# Substitutions in a nanobody against an archaeal HypC/HybG/HupF family hydrogenase formation chaperone

Target chaperone: MCVAYPGKVIEINGEFAKVDFGGTVKDNVLISLVNAKVGDYVLVHAGYAIQIVDEEEARKTIELWEEMTKELDEEQKRRDLYEAIGGKGE

Starting nanobody, numbered sequentially along the chain: EVQLVESGGRLVRTGGSLRLSCAASGRTSSIDYVGWFRQAPGKEREVVAAIKWSSGTTWHADFVKGRFTISRDNAKNTVYLQMNSLKPEDTAVYYCAALARDDDGVILLYWGQGTQVTVSS

Predicted starting complex, target first:
């Protein structure tokens, strides 16, 4: 069973939508199965919106994961920079 | 598909130590990040520590730094949270969670069921 990261519907054109997954936008997500509107958070699987999720819970989930991944990626950048400039000073 | 099972939560005294385990199974090669989260009664869920799967880079929240350590055993697909110097404020349900990607780049979230940690005075 697959649980997708909540994506925010940012634009709708007919049965299709643009859905934003934290900076990565997927075009042409089929939304007709869930009656989604612009601003709703949806779970997407195989190009289909399969569920509308509670907005407050979606935001909390996204914020927690964004902060965590940002901290990890910043730590990785510090390690990479250290190795790039420090390894030649010996 | 990824499945996560937490274990190790129990009652311990203030100042005690405990190690939580998160066993991952299924398509574990698709995992990008694993995190430990916790939620105490009446409080919002908060991130405790995390690990980047590919590099092993770790991060710990300030409120646990020096006391908790996240680690992993790639051979067993298991992530640990070693908790030392436990305080009553650490009492919560602890959740393991993974952020993964499918072949199309869609982000997938997997959550465990949680394990209760209770720290008594």
């Amino acid at each position: 069973m697959c649980v997708a990261y909540p994506g925010k519907v940012i634009e709708i054109n007919g049965e299709f939508a643009k859905v934003d997954f934290g900076g990565t936008v997927k075009d042409n997500v089929l939304i007709s199965l869930v009656n989604a509107k612009v601003g709703d958070y949806v779970l997407v699987h195989a190009g289909y919106a399969i569920q509308i999720v509670d907005e407050e819970e979606a935001r909390k989930t996204i914020e927690l994961w964004e902060e965590m991944t940002k901290e990890l990626d910043e730590e990785q950048k510090r390690r990479d920079l250290y190795e790039a400039i420090g390894g030649k000073g010996e | 598909e990824v499945q996560l099972v937490e274990s190790g939560g129990r009652l311990v005294r203030t100042g005690g130590s405990l190690r939580l385990s998160c066993a991952a199974s299924g398509r574990t090669s698709s995992i990008d990040y694993v995190g430990w989260f916790r939620q105490a009664p009446g409080k919002e869920r908060e991130v405790v520590a995390a690990i980047k799967w590919s590099s092993g880079t770790t991060w710990h929240a300030d409120f646990v730094k020096g006391r908790f350590t996240i680690s992993r055993d790639n051979a067993k697909n298991t992530v640990y949270l070693q908790m030392n110097s436990l305080k009553p404020e650490d009492t919560a349900v602890y959740y393991c969670a993974a952020l993964a990607r499918d072949d199309d780049g869609v982000i997938l979230l997997y959550w465990g069921q949680g394990t209760q940690v209770t720290v008594s005075s």

All structures and outcomes below came from computation, and none was measured in an experiment.

## Trial 1: L99I

The starting nanobody served as the first template, the design on which substitutions were made. Its L99, in CDR3, rested against target Y5 and W65. Per the model, binding after L99I moved downward, so leucine stayed. The variant could not be placed reliably on the target. Isoleucine is as hydrophobic as leucine but branches nearer the backbone, which suggested a problem of shape.

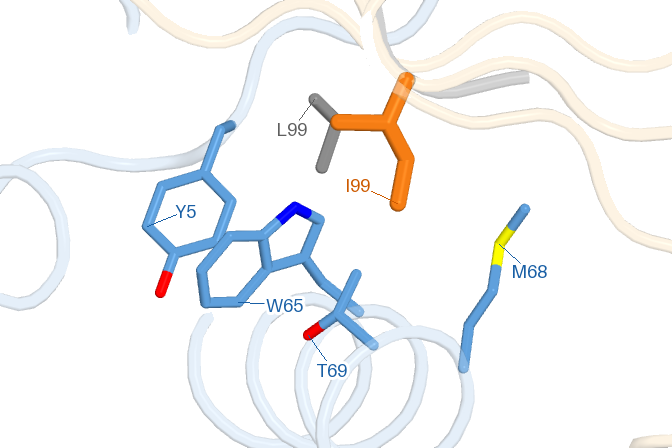
L99I, with the old side chain in gray, the new one in orange, and target Y5, W65, M68 and T69 in blue. Only one of the repeated predictions is pictured each time, with dashes for its possible hydrogen bonds; only those that persist from model to model count as bonds in the text.

## Trial 2: T57G+L108E

Binder T57, in CDR2, touched E75 and hydrogen-bonded to Q76 and R79 on the target helix. In CDR3, L108 lay against target C2 and A4. The thing to know about T57G+L108E is that it weakened the predicted interaction, and it was dropped. No dependable structure emerged. Either removing the threonine hydroxyl or placing a charge beside a nonpolar strand could have been responsible.

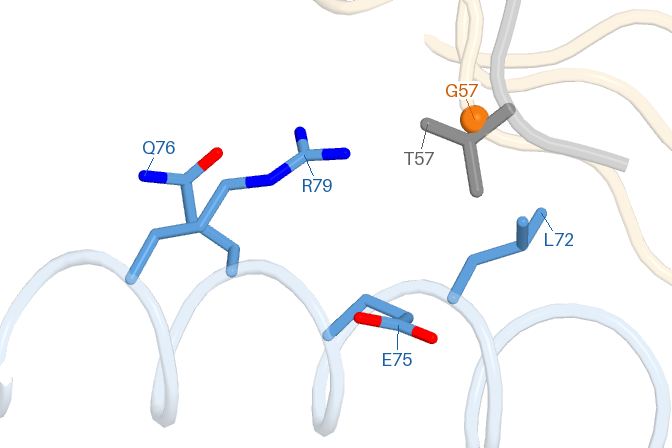
T57G with target L72, E75, Q76 and R79.

## Trial 3: L109P

In CDR3, L109 made a backbone hydrogen bond with target V3 and packed against target Y5 and W65. In silico, L109P left affinity about unchanged, and the template stayed.

Proline, which has no amide hydrogen, lost the backbone bond but touched target A4, Y5 and W65. Binder I107 let go of target Y5, while gains elsewhere, including a salt bridge from binder D102 to target K26, may have compensated.

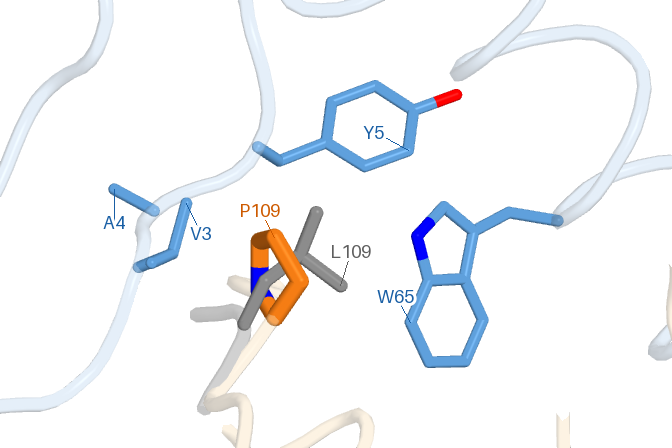
L109P with target V3, A4, Y5 and W65, the old binder laid onto the new pose.

## Trial 4: G35M

Binder G35, in CDR1, only grazed target M68. Predicted binding after G35M was worse than that of the template, which kept its glycine. The variant's placement was uncertain, but a long side chain plausibly found too little room beneath the target helix.

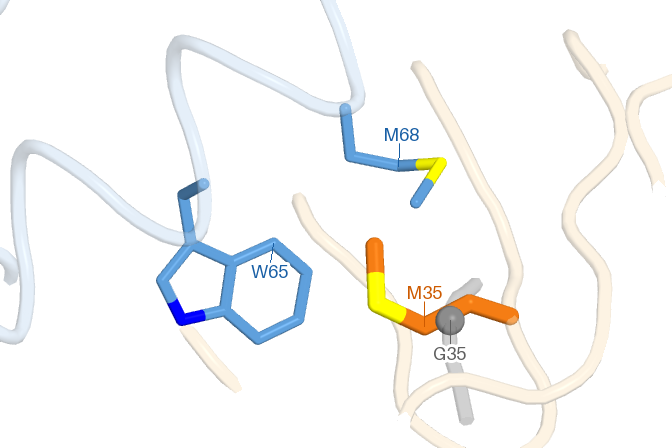
G35M with target W65 and M68.

## Trial 5: A50I+L108F

In CDR2, A50 sat against target M68 and L72, while binder L108 met target C2 and A4. In terms of modelled binding, A50I+L108F was a step backward and was discarded. The new contacts could not be assigned. Both substitutions added bulk, and crowding of the helix by isoleucine was one possible cause.

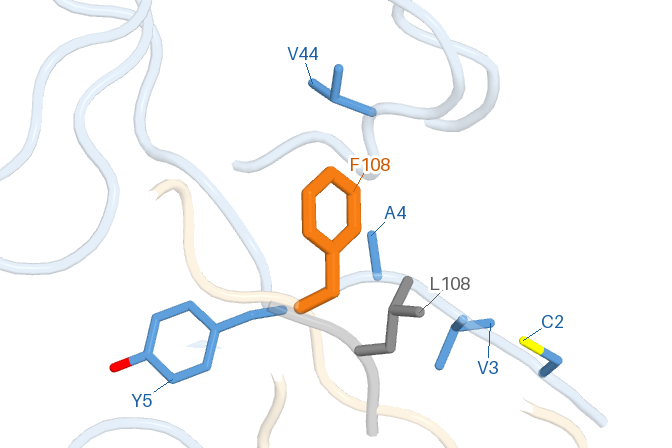
L108F with target C2, V3, A4, Y5 and V44.

## Trial 6: G35Q+L108I

This pair replaced binder G35, at the edge of target M68, and L108, beside target C2 and A4. The prediction for G35Q+L108I was a probable impairment, so neither was kept. No trustworthy complex resulted. Together with G35M, this suggested that position 35 had little space for a side chain, polar or not, although L108I may have contributed.

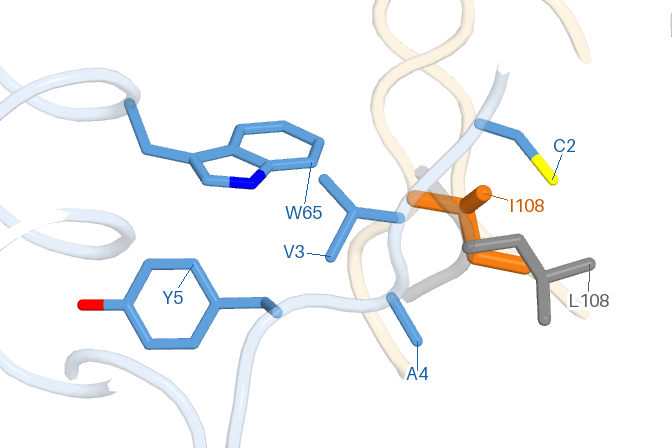
L108I with target C2, V3, A4, Y5 and W65.

## Trial 7: L108Q

Here binder L108, the neighbor of target C2 and A4, was changed alone. Per the model, binding after L108Q moved neither clearly up nor down, and leucine remained. Glutamine only brushed target C2, V3, A4 and V44, and binder I107 lost its backbone bond to target Y5. The leucine's packing therefore seemed to contribute little.

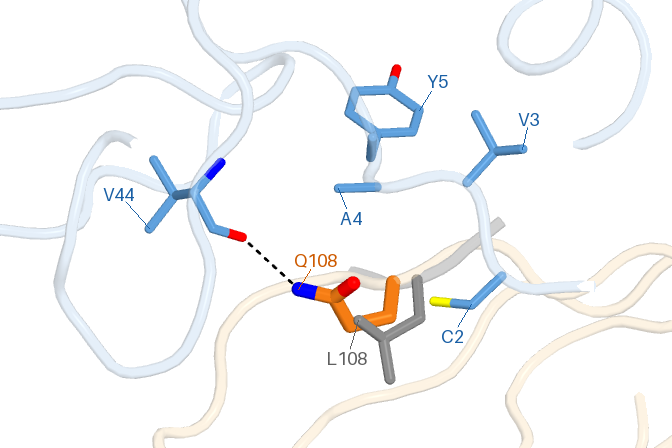
L108Q with target C2, V3, A4, Y5 and V44.

## Trial 8: Y33F+A97V

In CDR1, Y33 covered target M68, T69 and L72 and hydrogen-bonded to D73. In CDR3, A97 touched target W65. The point about Y33F+A97V is that it weakened the computed interaction and was set aside. The bound arrangement was unresolved. Phenylalanine lacks the hydroxyl for bonding to the aspartate, and valine may have crowded the tryptophan, but these effects could not be separated.

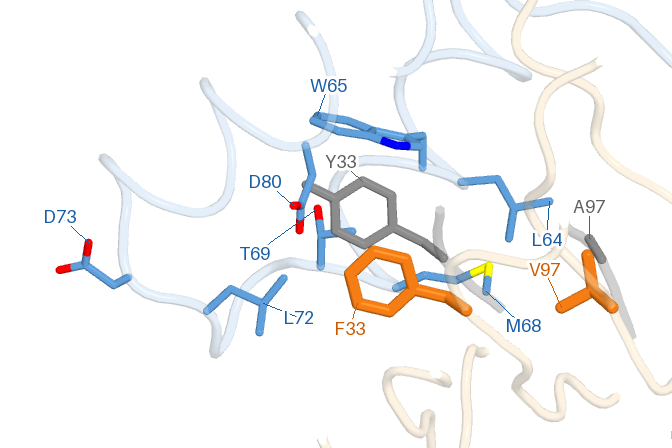
Y33F+A97V with target residues including W65, M68, T69, L72 and D73.

## Trial 9: A50W

The methyl group of binder A50 faced target M68 and L72. In silico, A50W lowered affinity, so alanine was retained. Although the variant had no reliable placement, this single substitution supported the idea that the helix lay too close to position 50 to admit a large side chain.

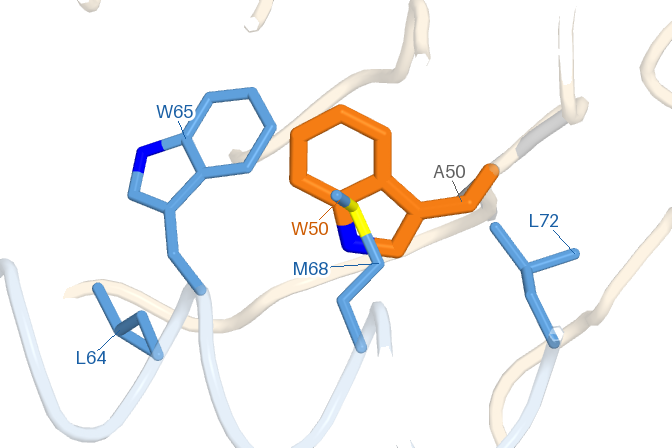
A50W with target L64, W65, M68 and L72, the variant laid onto the template's pose.

## Trial 10: A50L+W59H

Both CDR2 residues met the target helix, A50 at M68 and L72, and W59 at E71 and L72. Expected binding after A50L+W59H was worse than the template's, and the pair was rejected. Its contacts remained uncertain. Leucine may have overfilled position 50, while histidine offered less packing surface than tryptophan.

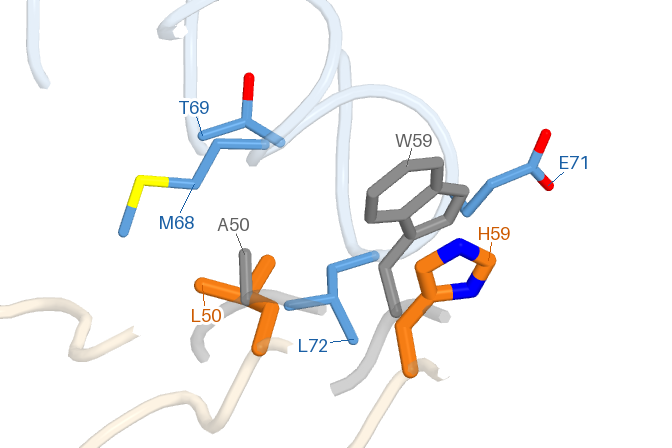
A50L+W59H with target M68, T69, E71 and L72.

## Trial 11: T57D+I107V

Binder T57 touched target E75 and bonded to Q76 and R79. In CDR3, I107 held target Y5 through packing and a backbone hydrogen bond. For predicted binding, T57D+I107V was a step backward and went no further. The model settled on no clear complex. Repulsion between aspartate and target E75 was plausible, as was reduced packing by the shorter valine.

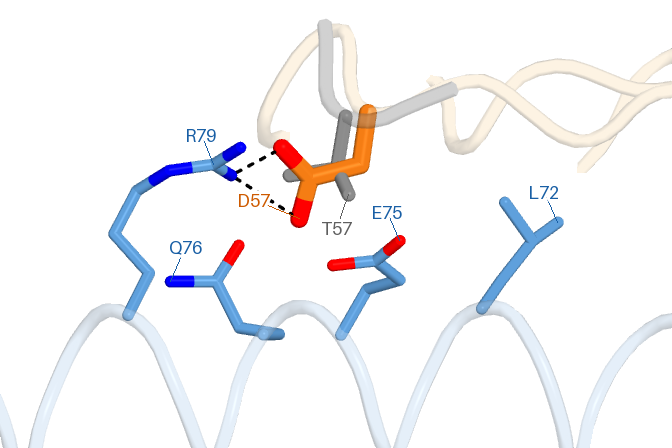
T57D with target L72, E75, Q76 and R79.

## Trial 12: S55R+I107T

In CDR2, S55 hydrogen-bonded to target Q76, while binder I107 lay on target Y5. The computed verdict on S55R+I107T was a probable wash, and the template stood.

Arginine formed salt bridges with target D80 and E83. Threonine kept the backbone bond to target Y5 and also reached F21. However, binder Y33, A50 and L109 each lost some packing. Those losses may have offset the gains, and exposed salt bridges often add little because water competes for the charges.

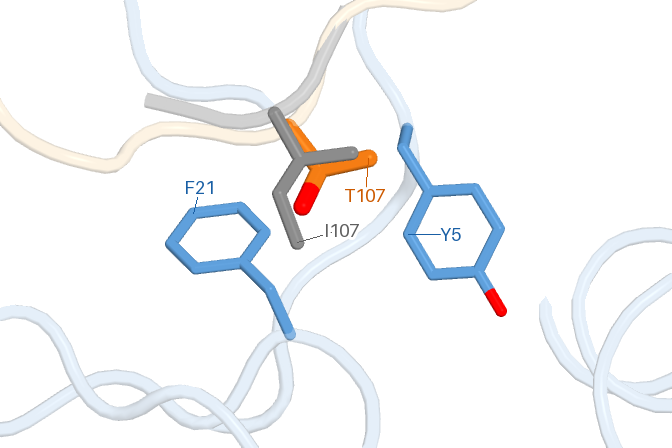
I107T with target Y5 and F21.

## Trial 13: S29F

Binder S29, in CDR1, had no lasting contact with the target. Per the model, binding after S29F stayed about level, and serine was kept. Phenylalanine found no steady partner either, probably because this part of the loop lay outside the interface.

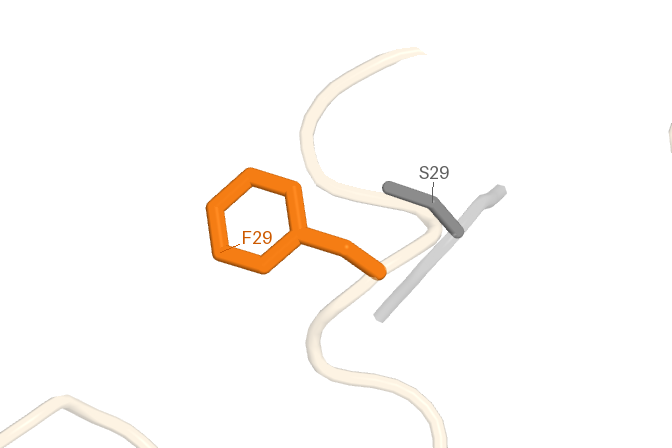
S29F, with no target residue near enough to be drawn.

## Trial 14: I107P

Binder I107 leaned on target Y5 and shared a backbone hydrogen bond with it. The thing to know about I107P is that it greatly strengthened the predicted interaction. This variant became the template.

Proline gave up the hydrogen bond but packed against both target Y5 and F21, and binder W111 gained contact with target L64. Proline sits well against aromatic rings and restricts the backbone, so it may have held CDR3 in a shape suited to binding. Threonine had reached the same rings without a net gain, which pointed toward loop shape as part of the reason.

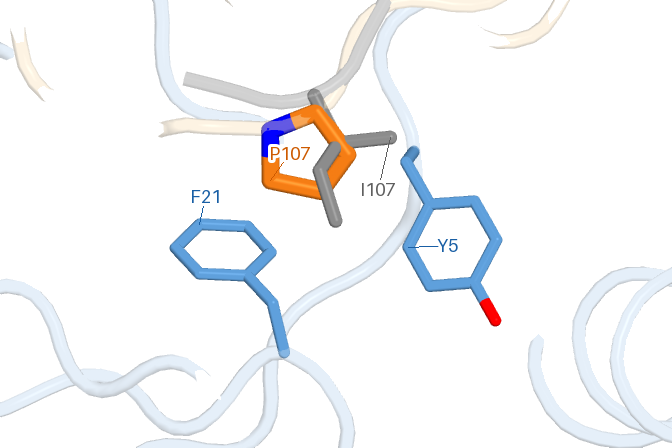
I107P with target Y5 and F21.

## Trial 15: T57N+L109F

In the new template, T57 touched target E75 and Q76 and hydrogen-bonded to Q76 and R79. Binder L109 lay among target V3, Y5 and W65. In silico, T57N+L109F lowered affinity sharply and was not adopted.

Asparagine lost those hydrogen bonds and merely skimmed target L72. Phenylalanine kept the leucine's contacts and added target T61, but binder W111 parted from target W65, and binder E44 lost its salt bridge to target K60. The cost could have come from the missing bonds, the bulkier ring, or both.

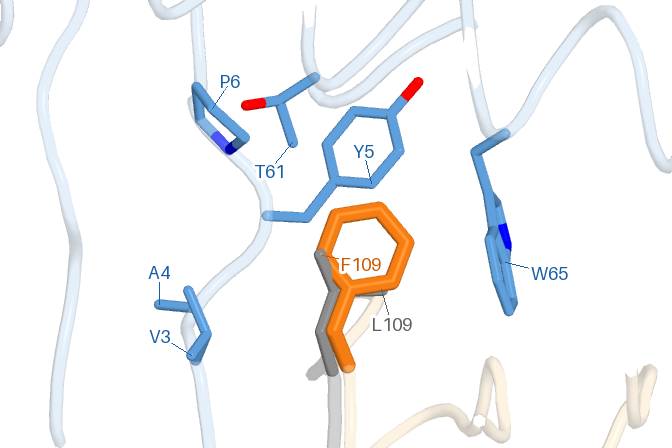
L109F with target V3, A4, Y5, P6, T61 and W65.

## Trial 16: A97V+G105L

Within CDR3, A97 rested on target W65 and G105 scarcely reached target T24. Computed binding after A97V+G105L was far worse than that of the template, which was retained.

Valine still touched target W65 and leucine remained marginal, but binder W111 lost its packing on target L64 and W65. Valine may have disturbed this cluster, consistent with trial 8. It was never tested alone, however, and replacing glycine could also have strained the loop.

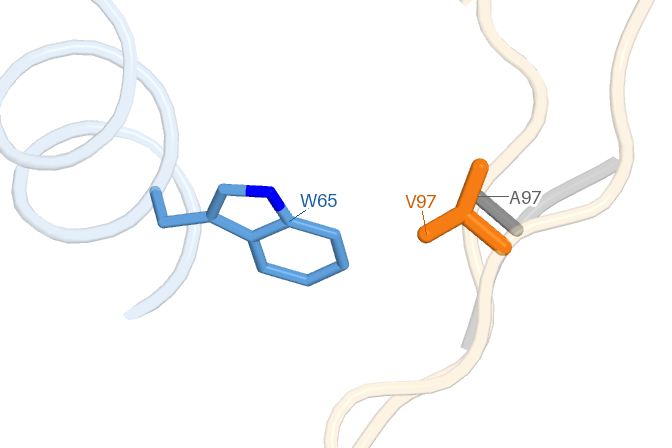
A97V with target W65.

## Trial 17: Y110N

In CDR3, Y110 lay against target C2. In terms of predicted binding, Y110N was neither a gain nor a loss, and tyrosine stayed. Asparagine made only glancing contact with target M1 and C2, while binder R45 picked up target L64. The aromatic ring appeared dispensable here.

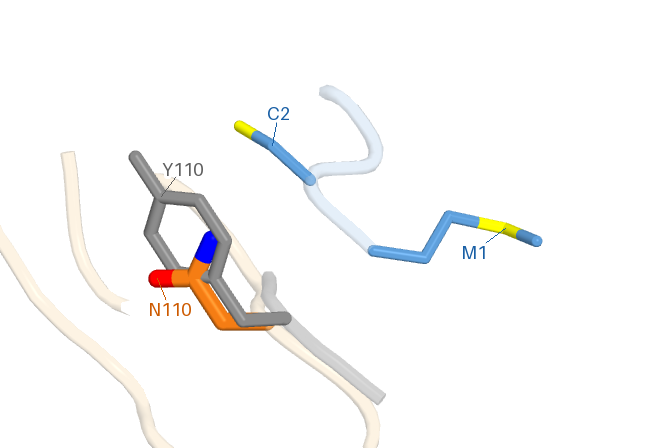
Y110N with target M1 and C2.

## Trial 18: P107L+L109A

Binder P107 touched target Y5 and F21, and binder L109 touched target V3, Y5 and W65. The forecast for P107L+L109A was a probable impairment, so the template held.

Leucine at 107 kept target Y5 but lost F21. Alanine preserved the backbone bond to target V3 but packed only against W65. A looser loop and a less well filled site were both reasonable explanations.

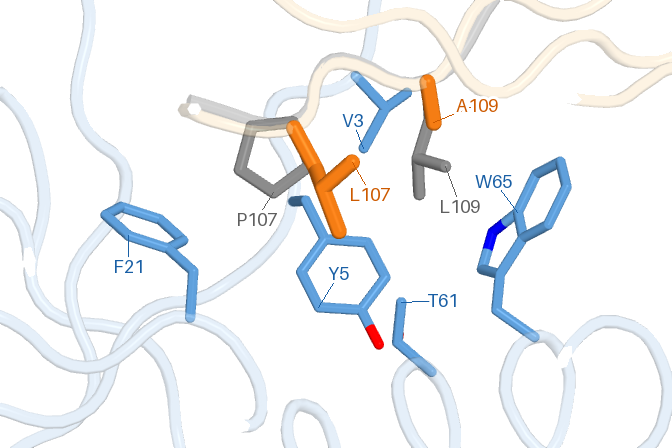
P107L+L109A with target V3, Y5, F21, T61 and W65.

## Trial 19: L108W+L109Q

In this template, L108 only brushed target V3. Binder L109 bonded to the backbone of that valine and packed among target V3, Y5 and W65. Per the model, binding after L108W+L109Q moved upward, and both substitutions were carried forward.

Tryptophan spread across target C2, V3, A4 and H45. Glutamine kept the leucine's contacts and added hydrogen bonds to target W65 and the backbone of A4. Broader packing and well placed polar groups apparently outweighed losses elsewhere, including the salt bridge from binder D104 to target K26. Neither substitution could be credited alone.

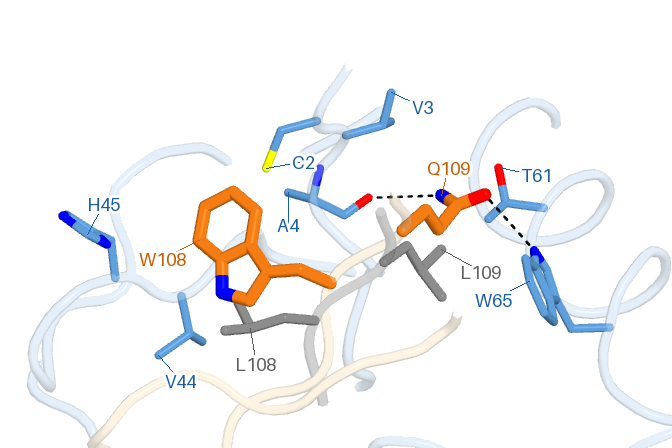
L108W+L109Q with target C2, V3, A4, V44, H45, T61 and W65.

## What this target wants from a binder

The best design overall carried I107P+L108W+L109Q. It was predicted to bind far better than the start, with a confidently modelled interface.

Final nanobody: EVQLVESGGRLVRTGGSLRLSCAASGRTSSIDYVGWFRQAPGKEREVVAAIKWSSGTTWHADFVKGRFTISRDNAKNTVYLQMNSLKPEDTAVYYCAALARDDDGVPWQYWGQGTQVTVSS

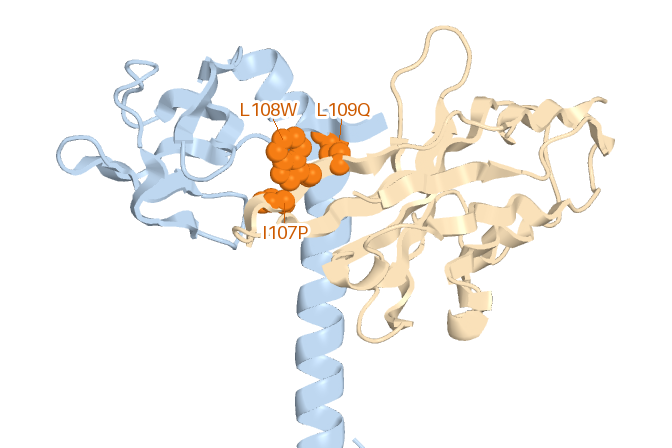
The whole final complex, with the target in pale blue, the binder in pale orange, and side chains that differ from the start as orange spheres.

The predictions favored a binder that held both the target helix and the neighboring N-terminal strand. Binder Y33, F37, V47, A50, W59, A97, L99 and W111 covered the helix's hydrophobic face, formed by L64, W65, M68 and L72. Farther along, polar side chains supplied the bonds: binder Y33 and K52 to target D73, binder S55 to target Q76, and binder T57 to target Q76 and R79.

The predicted gains lay in CDR3, around the strand. The clearest preference was proline at 107, against target Y5 and F21. A broad aromatic at 108 was favored together with glutamine at 109, which could both pack and hydrogen-bond.

The predictions argued against enlarging binder G35 or A50 and against isoleucine at 99. They also favored keeping T57 and a small A97, although that evidence came only from paired substitutions. An aromatic at 29, away from the target, brought no predicted benefit, and neither did the variant that added salt bridges from position 55.